Q: Two sequences to start with. The target, a bacterial GIY-YIG nuclease family protein: MNKEILYVLEAIKKEGIDFEFRTAPPFPFYRGSYVLVVEIKKDKRIRIGKLGEFLFKKGLYFYVGSAQGGIKRRIQRYFKKRKTKWHIDYLIRAGEVTGVFLFKEMSEDVISNIMRKFMKEYIKGFGSSDKRCFSHLFTSREVSTD
The starting binder, a 74-residue minibinder: QQEYNIDYKGMNRAQFKIALEEFKADLIARFLATPEAGSEEGVRAFLQFLKDLTDNIEYEFDEYIDEQEEKENQ

Here is the predicted structure of the unmutated complex.
């Protein structure tokens, strides 16, 4: 298992919340929230819809999302060939989904707050127009302030 | 663990749009009859549920309709 994934796993365990980590189907039917892990295999500039073009250094990126309509229904599409509709789709197209943390019956706000304790938000407005959240995308990489 | 859904097979895009709005309206009406509709937290949770659910259904319909259009072009 990737050392950075192990670090995130241990950090989440320290918060005392239940979760599961998956790298492939099948996925559970319950509702909740998730952290999608996307790997960028080499440094590249990626256009993220209307947000602009950003440098993504080689490494892992962690996307916090909501699946209150169903985990399986939301997550299985990330592991398939897919259309580019949301910000996360642009990142997946440029990289590879390597795993997902699943949080039964928890809100994405709770998960975002936990991630913010040990990861850095990257790209203002990624995955959200919500004023309360700078970004749904997290990384341990040094961020570029273009 | 019942999934809320729309039986969209056989619909065109215009028919689906109407069905989706009716589906949303029905869920909103059911929600307004619950105690959770009386709190900001309850409303916020419901709106996130509704958005997440309908996003999934729209995605599934988009895949379905694209496959139908590809078959017609072959």
Which part of the target does the binder sit on, and how do we know?

A: The site is strongly basic. A target helix presents R73, R74 and R77, and a loop adds R82, K83, K85 and W86. Beside them lie S66 and A67 on a strand, then Q68 and G69, with F29 and R31 at the edge. The binder covers this with its N-terminal loop and, mostly, its second helix. Nothing here is measured: the structures are predicted, and each verdict on binding is computed from the interface in those predictions.

Q: Take N5->Q, in the N-terminal loop. Had the designers chosen it, would the binder have held onto the target more firmly?

A: No, less firmly, by prediction. N5 hydrogen-bonds to the target's R73. Q5 keeps the amide but is longer, and the model gives it no reliable placement. The extra length may disturb a close fit. The current lead stays the starting design.

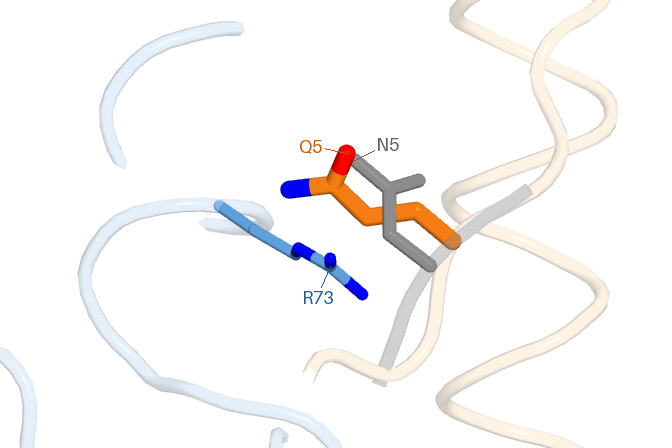
N5->Q in close-up, with the old side chain gray, the new one orange and the target's R73 blue. Here and below, any dashes link polar atoms that lie close in one sampled model; the discussion ignores those that don't recur across predictions.

Q: Next is D52->A, on helix 2. Is the current lead improved by that swap?

A: It appears not; predicted binding worsens. D52's side chain hydrogen-bonds to the target's S66 and to the backbone of A67 and Q68, while its own backbone bonds to R74. Alanine's side chain can make no hydrogen bonds, which probably explains the loss, though the variant's pose is uncertain. The lead is unchanged.

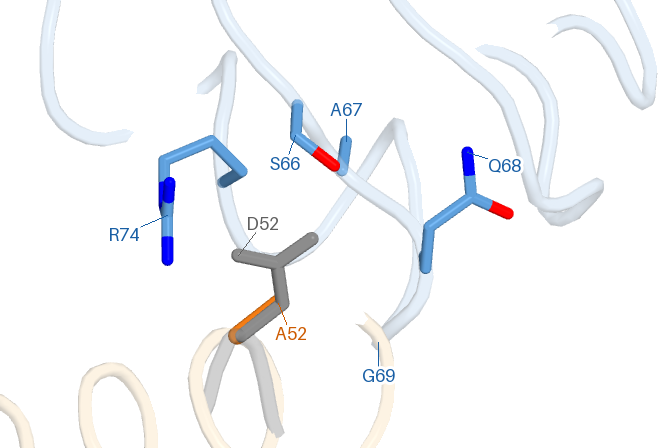
D52->A laid onto the earlier design's pose, near the target's S66, A67, Q68, G69 and R74.

Q: Can I order Y59->R with E60->Q, both on helix 2, without worrying about losing binding?

A: No, binding likely drops, according to the model. In the lead, Y59 lies against the target's R77, and E60 forms a salt bridge with R73. The variant brings a positive charge towards arginines and gives up a negative one, so repulsion and a lost charge pair are plausible causes. The two swaps can't be separated, and neither new residue is placed reliably. The lead stays.

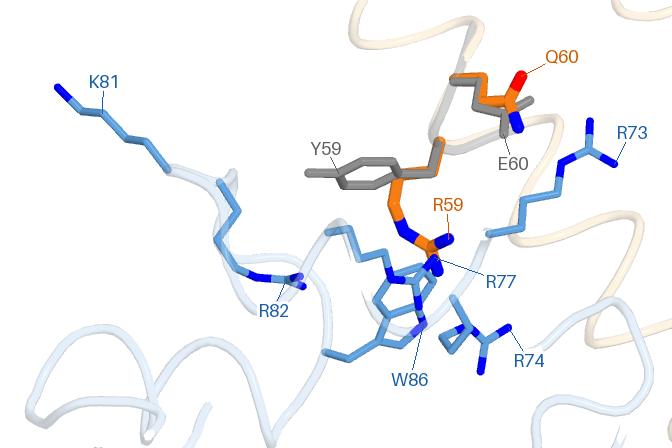
Y59->R and E60->Q laid onto the earlier design's pose, near the target's R73, R74, R77, K81, R82 and W86.

Q: Is the interaction with the target likely to be reinforced by F49->S, also on helix 2?

A: No, likely undermined. F49 spreads its ring over the target's R31, Q68 and G69. Serine is small and polar, so it probably leaves much of that surface uncovered; its predicted position is unclear. The variant isn't carried forward.

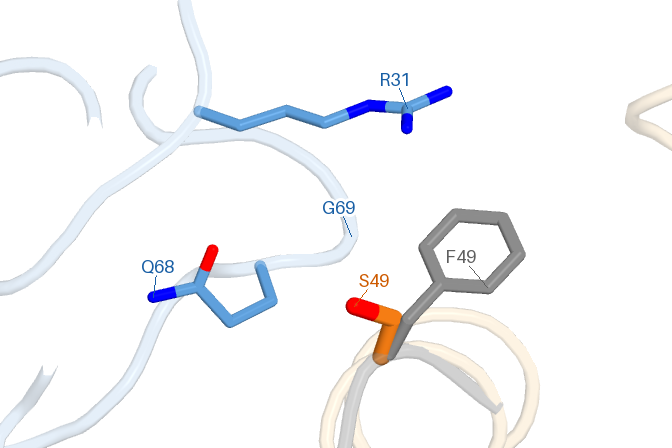
F49->S laid onto the earlier design's pose, near the target's R31, Q68 and G69.

Q: Would D55->N be a step backward for this binder?

A: Yes, predicted binding worsens. D55, on helix 2, makes only slight contact with the target's R74, R77 and W86. Asparagine is almost the same size but uncharged, so the likeliest loss is a favorable negative charge near the two arginines. The variant's own contacts can't be read with confidence. The lead holds.

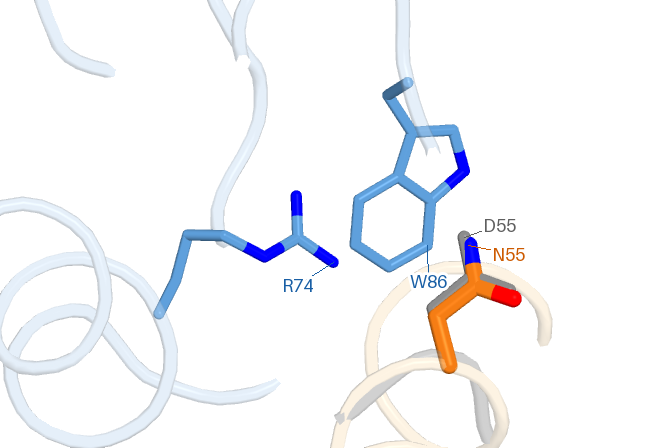
D55->N laid onto the earlier design's pose, near the target's R74 and W86.

Q: Would you expect I6->V in the N-terminal loop, together with E63->V on helix 2, to loosen the binder's hold on the target?

A: No, the model expects it to tighten it, by a large margin. Neither original residue has a steady contact with the target. V6 has none either, but V63 rests against the target's R82 and K83, probably through the carbon-rich parts of those side chains. Nearby, Y59 and D62 now touch K83, and E67 forms a salt bridge with R82. Some things are given up: Q48's contact with S66, N56's hydrogen bond to R77, and an unfavorable closeness between the binder's R44 and the target's R132. The contacts point to V63, but no variant isolates it from V6. This pair becomes the current lead.

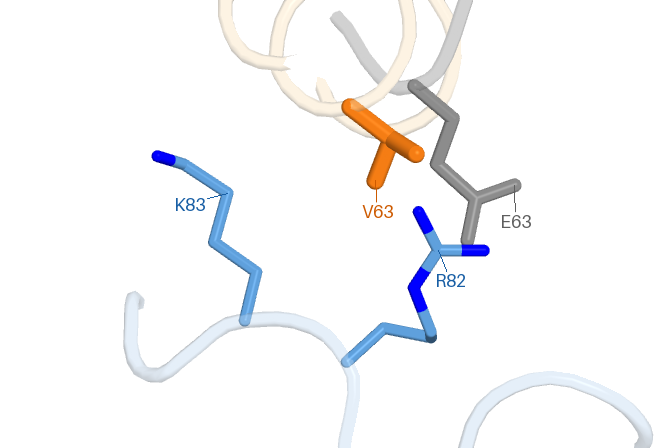
E63->V in close-up, beside the target's R82 and K83.

Q: Had the designers chosen I57->L and V63->R on helix 2, would this new lead have held on more firmly?

A: No, far less firmly, by prediction. I57 only grazes the target's R73, while V63 lies against R82 and K83. Arginine at 63 would set a positive charge beside two others, so repulsion is a reasonable suspect. I57->L came along with it, so its share is unknown, and neither new side chain has a dependable pose. V63 stays in the lead.

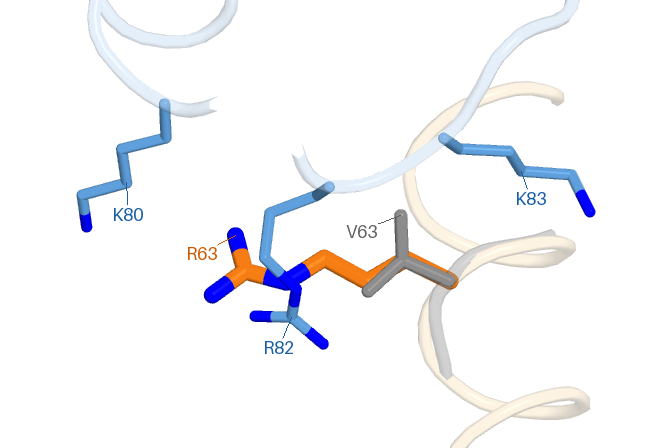
V63->R laid onto the earlier design's pose, near the target's K80, R82 and K83.

Q: Is the lead improved by D62->A, on the same helix?

A: It appears not; predicted binding worsens greatly. D62 rests on the target's K83 and forms a salt bridge with K85. Alanine has no charge to offer K85, which probably accounts for much of the damage. The model can't settle where A62 sits. The lead remains as it was.

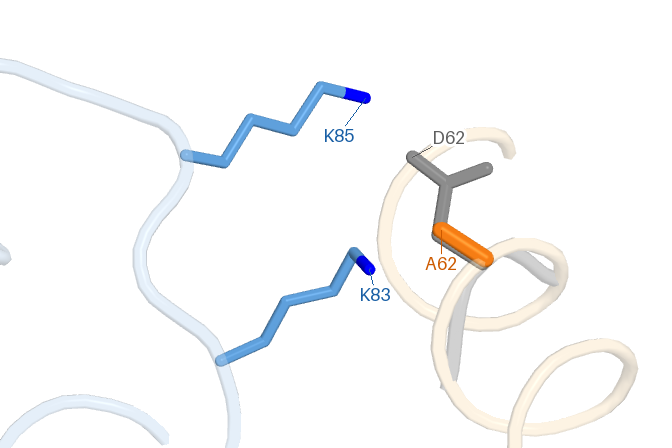
D62->A laid onto the earlier design's pose, near the target's K83 and K85.

Q: Can I order L53->V with D66->E, both on helix 2, without worrying about losing binding?

A: No, binding likely drops. Yet E66 keeps the salt bridge that D66 makes with the target's K83. L53 lightly touches G69 and R73, and V53 keeps only the touch on G69. That is a small change, and the contacts don't fully explain the result or show which swap is responsible. Neither is kept.

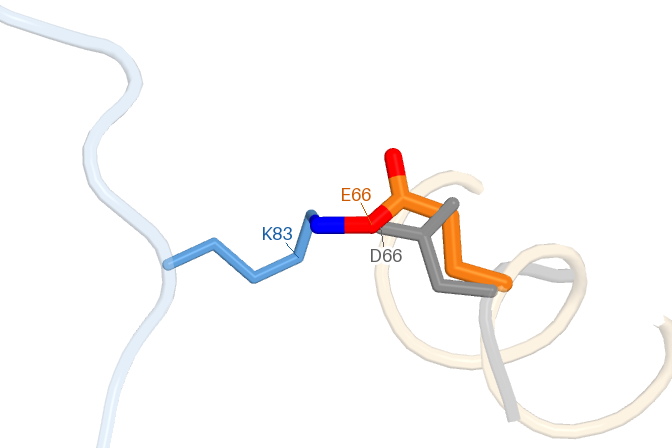
D66->E in close-up, beside the target's K83.

Q: Is the interaction with the target likely to be reinforced by E3->F in the N-terminal loop plus E60->F on helix 2?

A: No, likely undermined, and badly. E60 lies against the target's R73 and forms a salt bridge with it; E3 brushes the same arginine. Phenylalanine has no charge, so both swaps remove negative charge near R73, a likely cause. Their effects can't be split, and the predicted pose is unreliable. The lead stands.

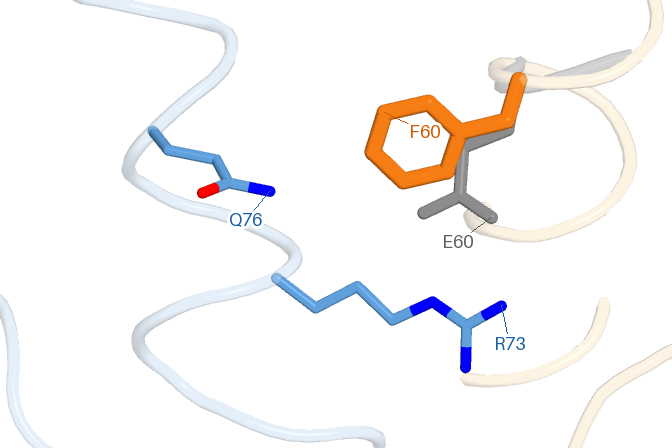
E60->F laid onto the earlier design's pose, near the target's R73 and Q76.

Q: Would Q48->N, on helix 2, be a step backward?

A: Yes, predicted binding worsens by a wide margin. N48 still touches the target's Q68, as Q48 does. The changes appear around it: F49 loses its contact with Q68, and D52 loses S66 while gaining G69 and a salt bridge with R74. The shorter side chain may let the neighbors shift, but these mixed gains and losses don't explain so large a drop. Q48 stays.

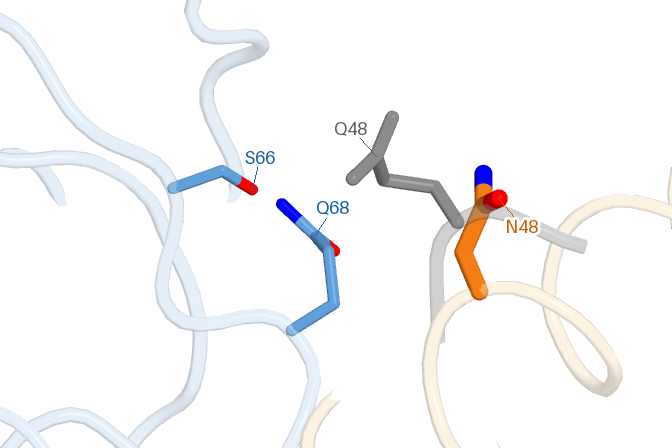
Q48->N in close-up, near the target's S66 and Q68.

Q: Would you expect D52->T with Y59->Q to loosen the lead's hold on the target?

A: Yes, the model has it loosening greatly. D52 hydrogen-bonds to the target's S66 and to the backbone of Q68, and Y59 covers R77 and K83. Threonine lacks the negative charge and glutamine lacks the aromatic ring, so either loss could matter. The pair doesn't show which matters more, and the new contacts are unresolved. The lead is kept.

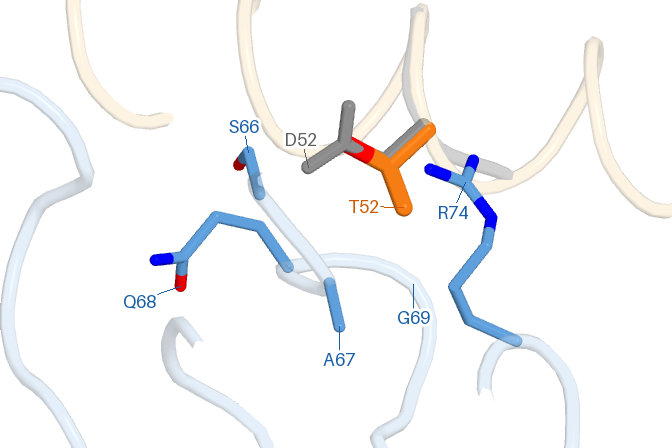
D52->T laid onto the earlier design's pose, near the target's S66, A67, Q68, G69 and R74.

Q: Had the designers chosen N56->D on helix 2, would the binder have held on more firmly?

A: Yes, more firmly, by prediction. N56 touches the target's R73 and hydrogen-bonds to R74. D56 touches both and forms salt bridges with R74 and R77. The size barely changes, so the added negative charge is the likely reason. D56 joins V6 and V63 in the current lead.

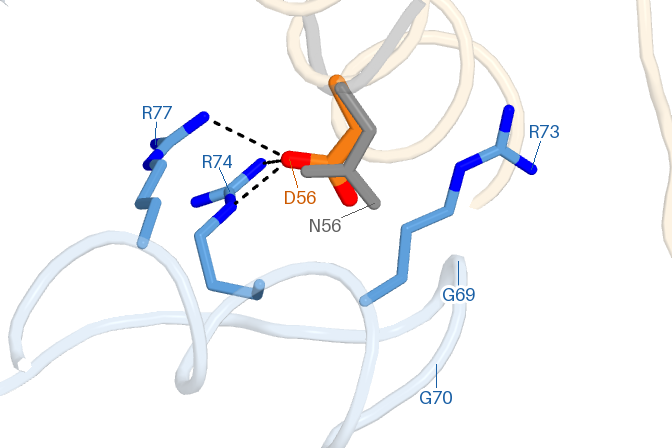
N56->D in close-up, near the target's G69, G70, R73, R74 and R77.

Q: Is the lead improved by Q15->E, on helix 1?

A: It appears not; the prediction is about the same. Neither Q15 nor E15 has a steady contact with the target, so a charge added there probably has little to act on. The lead keeps Q15.

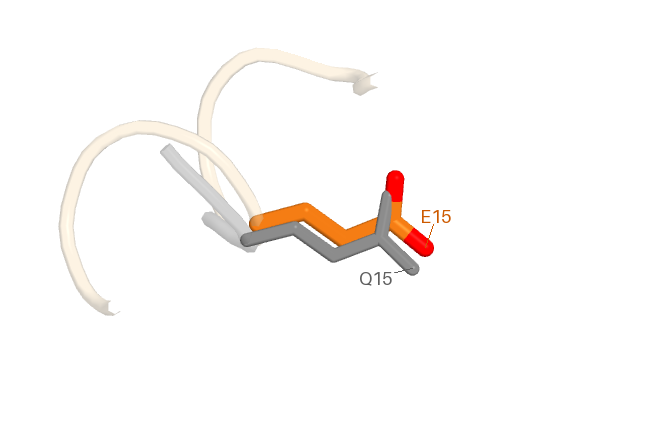
Q15->E in close-up, with no target residue near enough to be drawn.

Q: Can I order Q1->V at the N-terminus with Y59->K on helix 2 without worrying about losing binding?

A: No, binding likely drops sharply. Y59 lies over the target's R77 and K83, and its side chain hydrogen-bonds to K83's backbone. Lysine swaps the ring for a positive charge among basic residues, a likely source of repulsion. Q1 only skims F29, but its swap isn't tested alone, and the variant's pose is doubtful. The lead is unchanged.

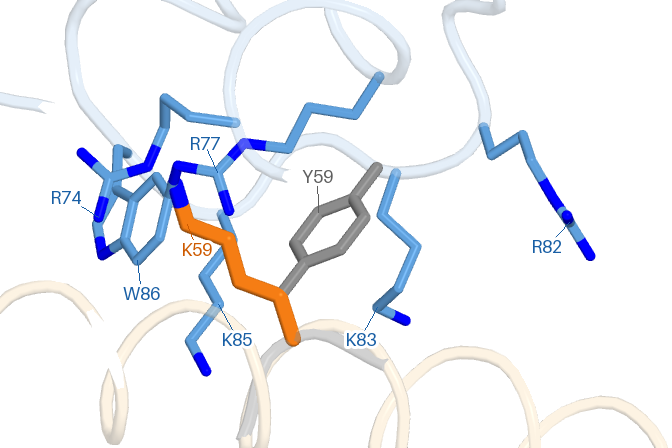
Y59->K laid onto the earlier design's pose, near the target's R74, R77, R82, K83, K85 and W86.

Q: Is the interaction with the target likely to be reinforced by Y59->R and D66->R, both on helix 2?

A: No, likely undermined, again heavily. The lead has Y59 over the target's R77 and K83, and D66 in a salt bridge with K83. Two arginines would put positive charges where the target is already positive, so repulsion is the natural inference. The swaps aren't separated, and neither arginine is confidently placed. Y59 and D66 remain.

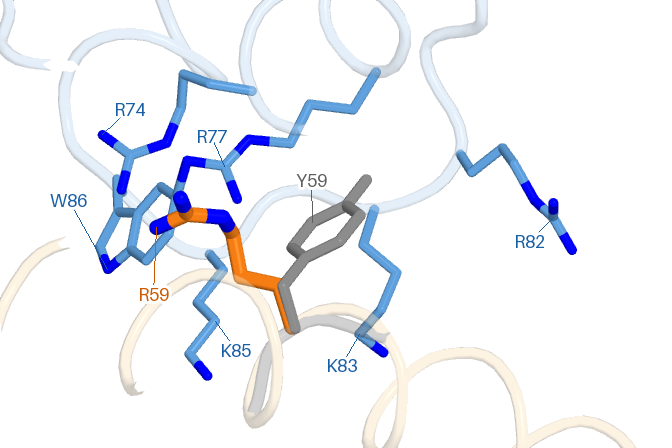
Y59->R laid onto the earlier design's pose, near the target's R74, R77, R82, K83, K85 and W86.

Q: Which design is best overall?

A: The lead carrying I6->V, E63->V and N56->D, predicted to bind far better than the start: QQEYNVDYKGMNRAQFKIALEEFKADLIARFLATPEAGSEEGVRAFLQFLKDLTDDIEYEFDVYIDEQEEKENQ

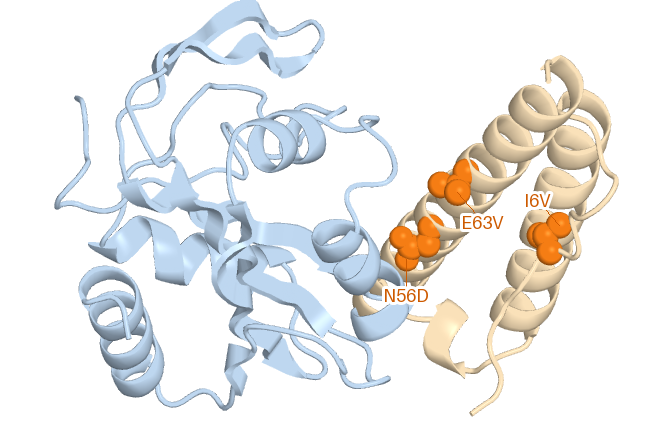
The whole final complex, with the target pale blue, the binder pale orange and the side chains that differ from the start as orange spheres.

Q: So what does this target want from a binder?

A: The predictions favor a helix with negative charges facing the basic patch. D62 stands out, since removing its charge alone costs a lot. D56 beats asparagine, and D55 beats it too. E60 seems to want its charge for R73, though it was only changed alongside other residues.

At the helix's other end, the predictions favor D52 for its hydrogen bonds around S66 and Q68, the aromatic F49 over R31, Q68 and G69, and Q48 at its full length. In the loop, N5 suits R73 better than the longer glutamine.

Y59 seems best left as tyrosine: arginine, lysine and glutamine all do worse, though always with a second swap. Position 63 appears to suit a small nonpolar side chain, with the same caution. At 66 an acid fits K83, but aspartate against glutamate remains unsettled.

Above all, the predictions advise against placing arginine or lysine opposite the target's own, and against trimming side chains that already make good contacts. Changes far from the target, as at Q15, promise little.